The target is the bacterial ribosome hibernation promoting factor.

Target sequence: MKLRIQSINFDATEKLEQHISKKASKLEKFFDEIMNVEVYLKVVKPETAANKQAEIKVSIPNVEFFASKTCDTFEEAADLSLEAIDKQIRKHKEKQAKK

Starting minibinder sequence: NNKAKGKGKRRRYRVVIEIEVEIADVDEPEEVSIMYFTHEFPIITEDPPEIVFREIRERVMEYLEKVMRRVREEVRRRAAR

In silico complex, binder last:
Amino acid sequence: MKLRIQSINFDATEKLEQHISKKASKLEKFFDEIMNVEVYLKVVKPETAANKQAEIKVSIPNVEFFASKTCDTFEEAADLSLEAIDKQIRKHKEKQAKK
Amino acid sequence: NNKAKGKGKRRRYRVVIEIEVEIADVDEPEEVSIMYFTHEFPIITEDPPEIVFREIRERVMEYLEKVMRRVREEVRRRAAR
Repeated sequence: MKLRIQSINFDATEKLEQHISKKASKLEKFFDEIMNVEVYLKVVKPETAANKQAEIKVSIPNVEFFASKTCDTFEEAADLSLEAIDKQIRKHKEKQAKK
Repeated sequence: NNKAKGKGKRRRYRVVIEIEVEIADVDEPEEVSIMYFTHEFPIITEDPPEIVFREIRERVMEYLEKVMRRVREEVRRRAAR
């Protein structure tokens, strides 16, 4: 699995990056088909509350999963985005099993 | 009047959009492109319902355009095969 974390116009703390990396690694342990995980972090609408966005793209053969969440913290946004991707992968695998 | 009504509650809405796009050539049905999109954002506001709806509509339409740009790229990639 290739993991890329990019902070757009801010410096992510080491703690934040370690948090995301740990959660992404757990996802890969459940789904070994994962080829790439790309994480983009940015503050949206800087003058507003709950403006920490995590956008995550996960790729498996022939399928792409995109989740984007905006929350009070980047940790929460990343957690919820990865949870959404986990749900999408499970839905996809259920559809494939029904064929 | 909004000063007197400005004591309205501050509300926090959670808006979630889920889109699934599947593209397959009828003649090559096993060559499928599948894209799953989930987008979630808060709206924290004291605004009246109609203004809240307009913001939701704007945010949804903005995200849909992002989705369609990705779909367009995929259609172009498939056509180049």

All structures and changes in binding described here were predicted by computation, and none was checked by measurement.

The first step, F37S+H39Q, altered the binder's second strand, where Phe37 packed against target Phe66 and His39 hydrogen-bonded to target Ser68. Predicted binding was weaker. Ser37 only grazed Phe66, and Gln39 lay against Ser68 without the hydrogen bond. Either the lost aromatic packing or the lost bond could have been responsible.

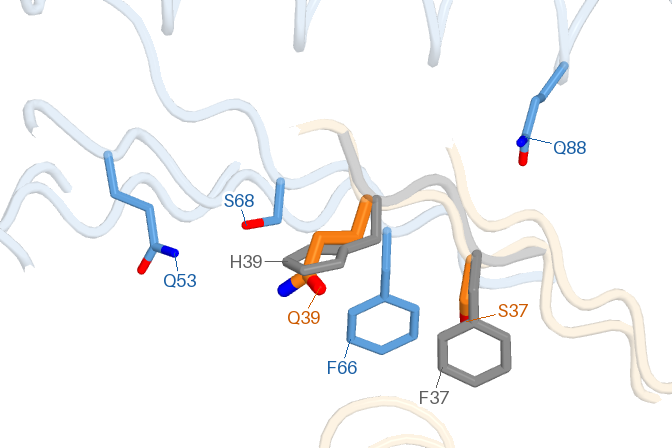
F37S and H39Q near target Gln53, Phe66, Ser68 and Gln88, with old side chains in gray, new ones in orange and target residues in blue. Only one of the repeated predictions is pictured each time, with dashes for its possible hydrogen bonds; the discussion ignores those that don't recur across predictions.

E18R+E40R reversed two charges on the starting design. Glu18, in the first strand, barely reached target Lys87, while Glu40, in the second, formed a salt bridge with target Lys69 and backbone hydrogen bonds with target Ser68 and Thr70. The variant came out far behind in the prediction. It could not be placed on the target with confidence, plausibly because both arginines would face lysines.

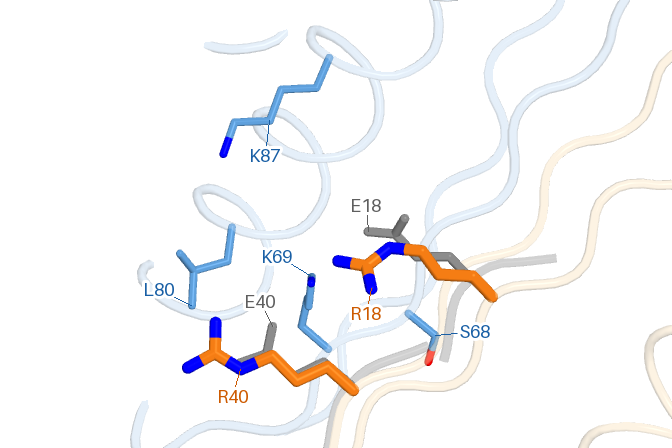
E18R and E40R with target Ser68, Lys69, Leu80 and Lys87.

Next came V32T+T38L+E40T. Val32, in a loop, brushed target Asn62. Thr38, in the second strand, packed on target Ala67 and Ala84 and hydrogen-bonded to target Gln88, and Glu40 paired with Lys69. Predicted binding weakened. The backbone bonds survived, but Leu38 kept none of threonine's side-chain contacts, Thr40 offered Lys69 a hydrogen bond in place of a salt bridge, and Thr32 made no lasting contact. Leucine may have suited the site poorly, though the effects could not be separated.

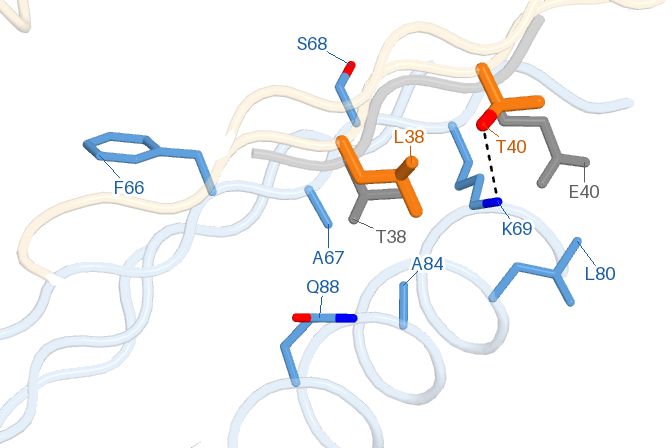
T38L and E40T among target Phe66, Ala67, Ser68, Lys69, Leu80, Ala84 and Gln88.

V32H+Y36T changed the same loop position along with Tyr36 of the second strand. The tyrosine packed against target Val63, Phe65, Gln88 and His92 and hydrogen-bonded to His92. This pair fell far behind in the prediction. Thr36 preserved the backbone bonds to target Glu64 and Phe66 but packed only on Gln88, and His32 found no steady partner. Threonine was probably too short to span the target's strand and helix as the ring had.

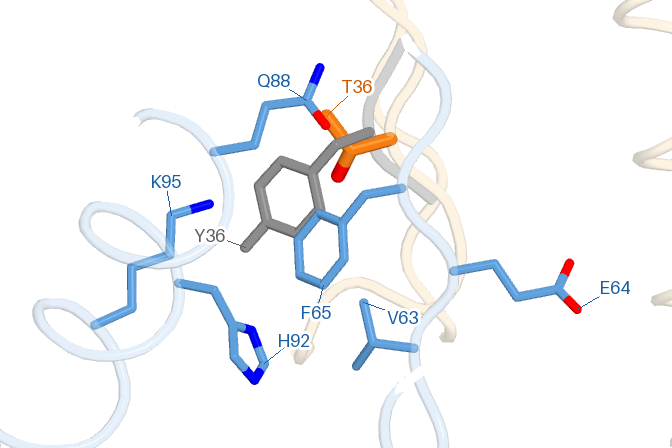
Y36T with target Val63, Glu64, Phe65, Gln88, His92 and Lys95.

In R12I+A24E, the first strand gave up Arg12, which formed a salt bridge with target Asp72, and a loop gave up Ala24, which had no regular contact. Predicted binding was stronger, and this became the working design. Neither new residue touched the target steadily, so the contacts did not explain the gain. Isoleucine's preference for strands may have helped the binder's own fold.

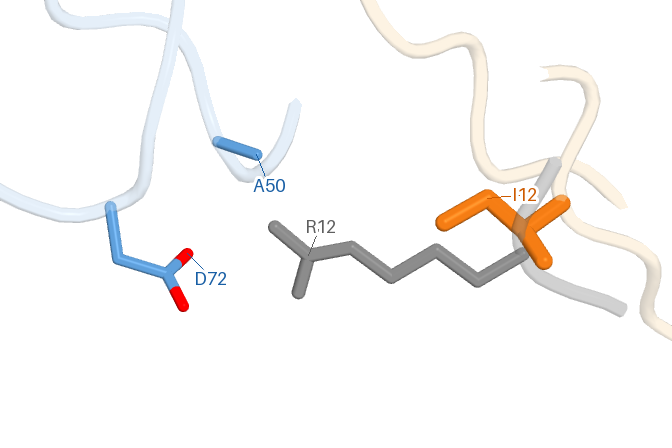
R12I with target Ala50 and Asp72.

Y36Q+F37H replaced the neighboring aromatics of the second strand, the tyrosine lying against Val63, Phe65, Gln88 and His92 of the target and the phenylalanine against its Phe66. The prediction put the variant far behind the working design. His37 still packed on Phe66 and added a hydrogen bond to target Glu64, but Gln36 packed only on Gln88. The resemblance to Thr36 suggested that the tyrosine's broad contact was hard to replace.

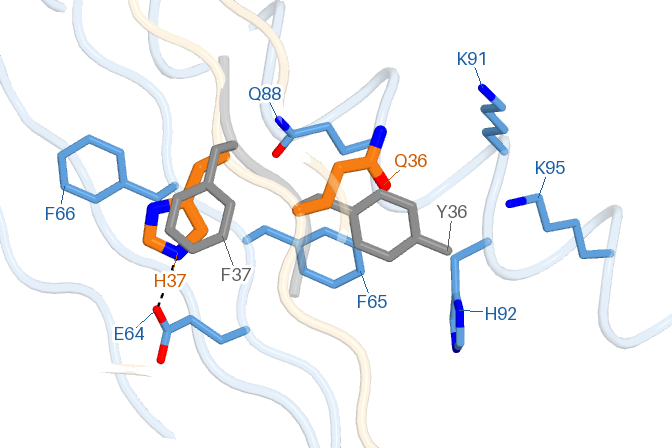
Y36Q and F37H with target Glu64, Phe65, Phe66, Gln88, Lys91, His92 and Lys95.

The single substitution S33D fell at the start of the second strand, where serine barely met target Asn62. Predicted binding was weaker. Aspartate made the same faint contact, while Arg70 in the binder's helix switched its salt bridge from target Glu64 to target Glu55. These changes gave no clear reason for the setback.

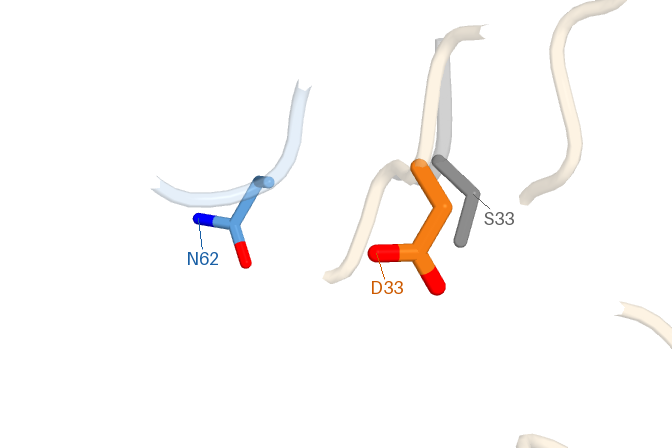
S33D beside target Asn62.

V32P placed proline in the loop just before that strand, where valine had only skimmed target Asn62. It came out ahead in the prediction and was carried forward. Pro32 touched Asn62 just as lightly, so the benefit may have come from proline restricting the backbone as it entered the binding strand.

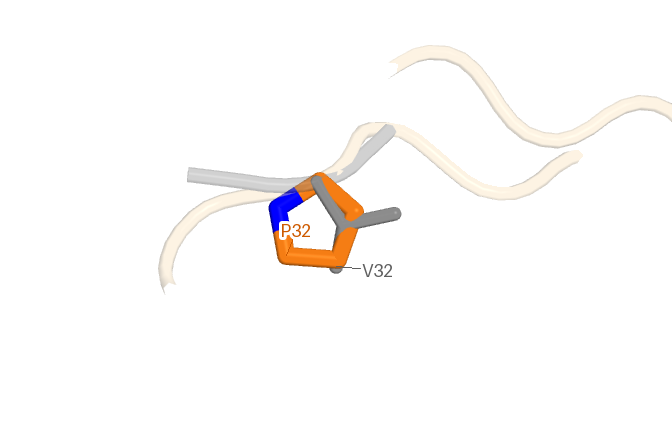
V32P, with no target residue near enough to be drawn.

Y36R+F37L returned to the aromatic pair, removing the rings that rested on the target's Phe65 and His92 region and on its Phe66. Predicted binding was much weaker, and no reliable complex emerged. Arginine would have brought a positive charge near target Lys91 and Lys95, a possible penalty on top of the lost rings.

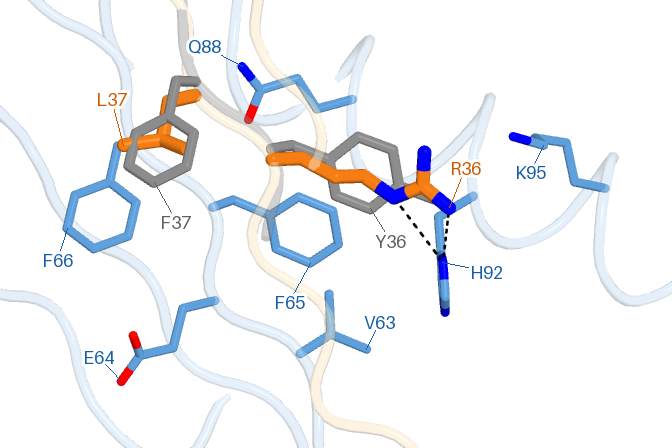
Y36R and F37L with target Val63, Glu64, Phe65, Phe66, Gln88, His92 and Lys95.

I34V+F37A+E40V trimmed the second strand at Ile34, which packed on target Val63, at Phe37, on target Phe66, and at Glu40, paired with target Lys69. The result lagged far behind in the prediction. Each smaller residue still touched its partner, but the salt bridge was gone, as was the hydrogen bond from binder His39 to target Ser68. Reduced buried surface and lost charge pairing probably added up.

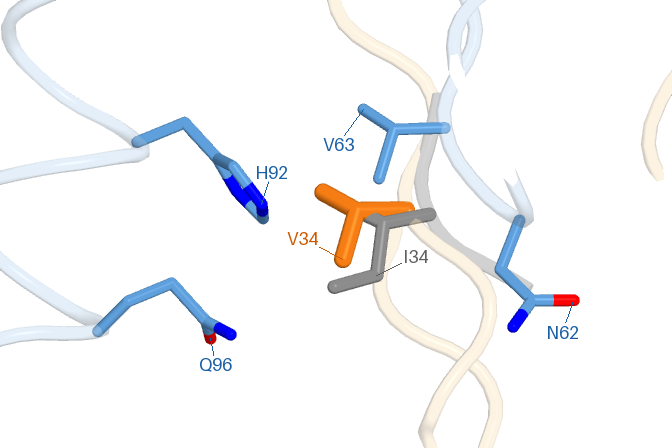
I34V with target Asn62, Val63, His92 and Gln96.

P32D+E40D put aspartate in place of both the loop proline near target Asn62 and the glutamate bridging to target Lys69. Predicted binding declined. Asp40 kept the salt bridge and backbone bonds, and Asp32 only brushed target Asn62 and Lys99. Giving up the proline, helpful when introduced alone, was a likely cause, although the shorter acid may also have mattered.

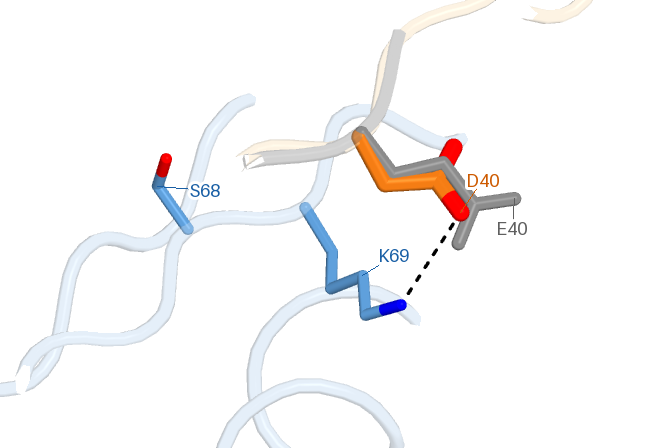
E40D with target Ser68 and Lys69.

F37L+E40R+R59E involved the strand residues facing target Phe66 and Lys69, together with helix residue Arg59, which barely touched target Lys45. It came out far behind in the prediction. The binder's placement was uncertain, as it had been in the earlier variants containing Arg40 or Leu37. Repulsion between Arg40 and Lys69 was again a reasonable suspect, but was not isolated.

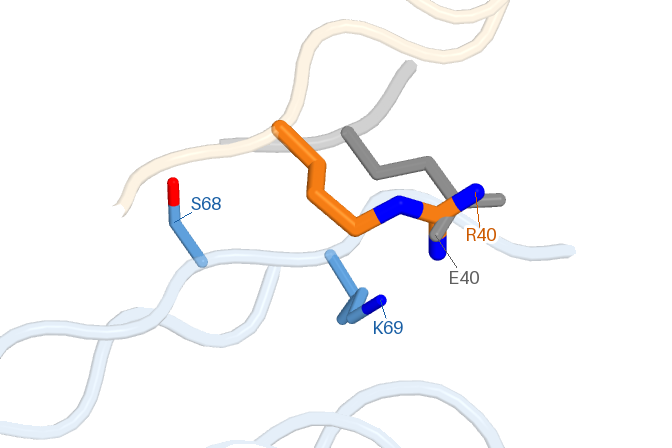
E40R with target Ser68 and Lys69, the variant laid onto the earlier design's pose.

The next step was E20V+M35L+I44N. Glu20, in the first strand, formed salt bridges with target Lys91 and Lys95. In the second strand, Met35 lightly touched target Glu64 and Phe66, and Ile44 target Ala49 and Ala50. Predicted binding was far weaker. Leu35 packed on Glu64, but Val20 and Asn44 had no steady contacts. Binder Glu22 picked up Lys95, which apparently could not offset the losses, the most conspicuous being Glu20's charge.

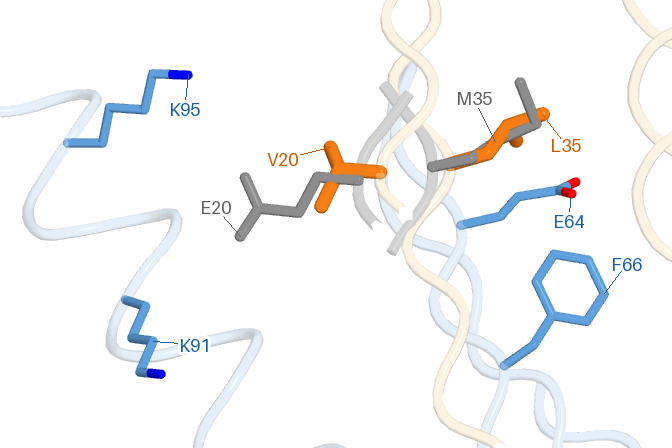
E20V and M35L with target Glu64, Phe66, Lys91 and Lys95.

S33D+R59G+E74M combined the strand substitution near target Asn62 with two in the helix. There, Arg59 grazed target Lys45 and Glu74 sat close to the likewise negative target Glu64. The combination came out ahead in the prediction and became the working design. Met74 packed on Glu64, Gly59 made no steady contact and Asp33 stayed marginal, while binder Tyr36 gained packing on target Lys95. Since S33D alone had been unfavorable, the helix substitutions probably supplied the gain, perhaps by relieving like-charge repulsion.

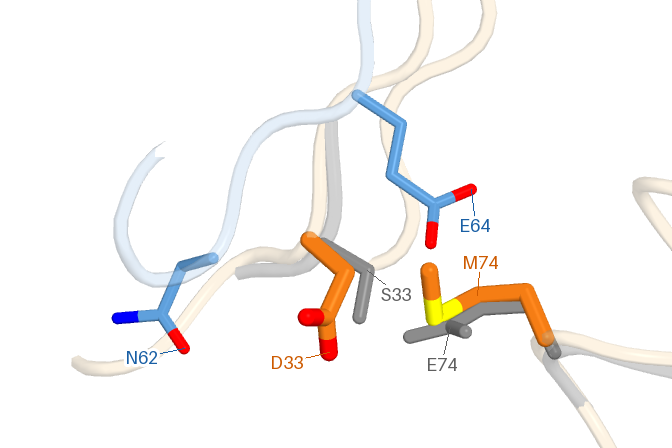
S33D and E74M with target Asn62 and Glu64.

T38R+E55K replaced the strand threonine nestled against target Ala67, Ala84 and Gln88, and the binder's helical Glu55, which formed a salt bridge with target Lys45. Predicted binding was weaker. Arg38 retained only the backbone bonds, as Leu38 had, and Lys55 had no steady partner. A side chain too large for its site and a broken charge pair were both plausible causes.

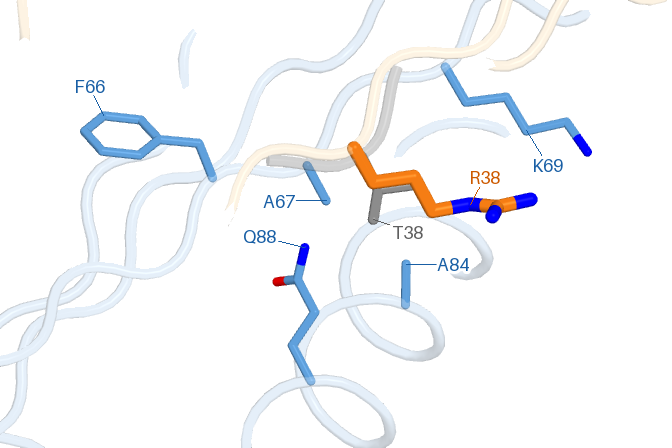
T38R with target Phe66, Ala67, Lys69, Ala84 and Gln88.

F37P+E55W+K66L removed the ring on target Phe66 and two salt bridges from the helix, binder Glu55 to target Lys45 and binder Lys66 to target Glu55. The variant fell far behind in the prediction and yielded no trustworthy complex. Beyond those losses, proline probably distorted the binding strand, since it lacks an amide hydrogen and fits poorly within a sheet.

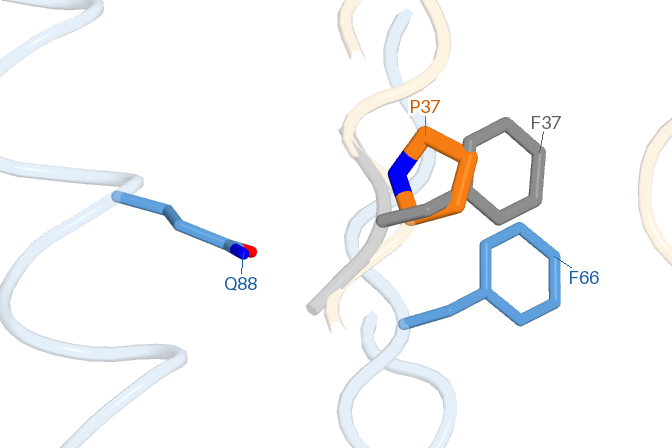
F37P with target Phe66 and Gln88.

The best design overall carried R12I+A24E+V32P+S33D+R59G+E74M. Its interface was confidently modelled, and its predicted binding was far stronger than that of the starting design.

Final sequence: NNKAKGKGKRRIYRVVIEIEVEIEDVDEPEEPDIMYFTHEFPIITEDPPEIVFREIREGVMEYLEKVMRRVREMVRRRAAR

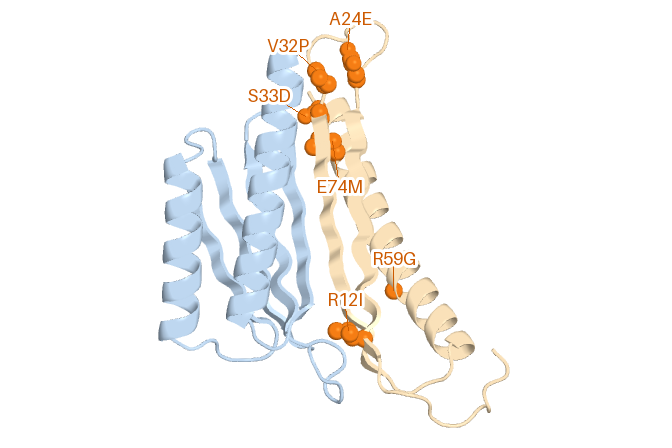
The final complex, with the target in pale blue, the binder in pale orange and side chains that differ from the start as orange spheres.

The predictions favor a binder that pairs a strand with the target's backbone from Asn62 to Ser68, through binder positions 34, 36, 38 and 40. Along it, they favor a hydrophobic residue at 34 against target Val63, tyrosine at 36 reaching target Phe65 and His92, phenylalanine at 37 on target Phe66, a small polar threonine at 38 beside target Ala67 and Gln88, and histidine at 39 bonded to target Ser68. Acids at binder positions 20, 40 and 55 complement target Lys91 and Lys95, Lys69, and Lys45, respectively. At the margins, proline at 32 and a neutral residue at 74, facing target Glu64, appear useful. Although most evidence came from combined substitutions, the predictions argue against removing the aromatic pair, enlarging residue 38, placing proline within the strand or presenting positive charges to the target's lysines.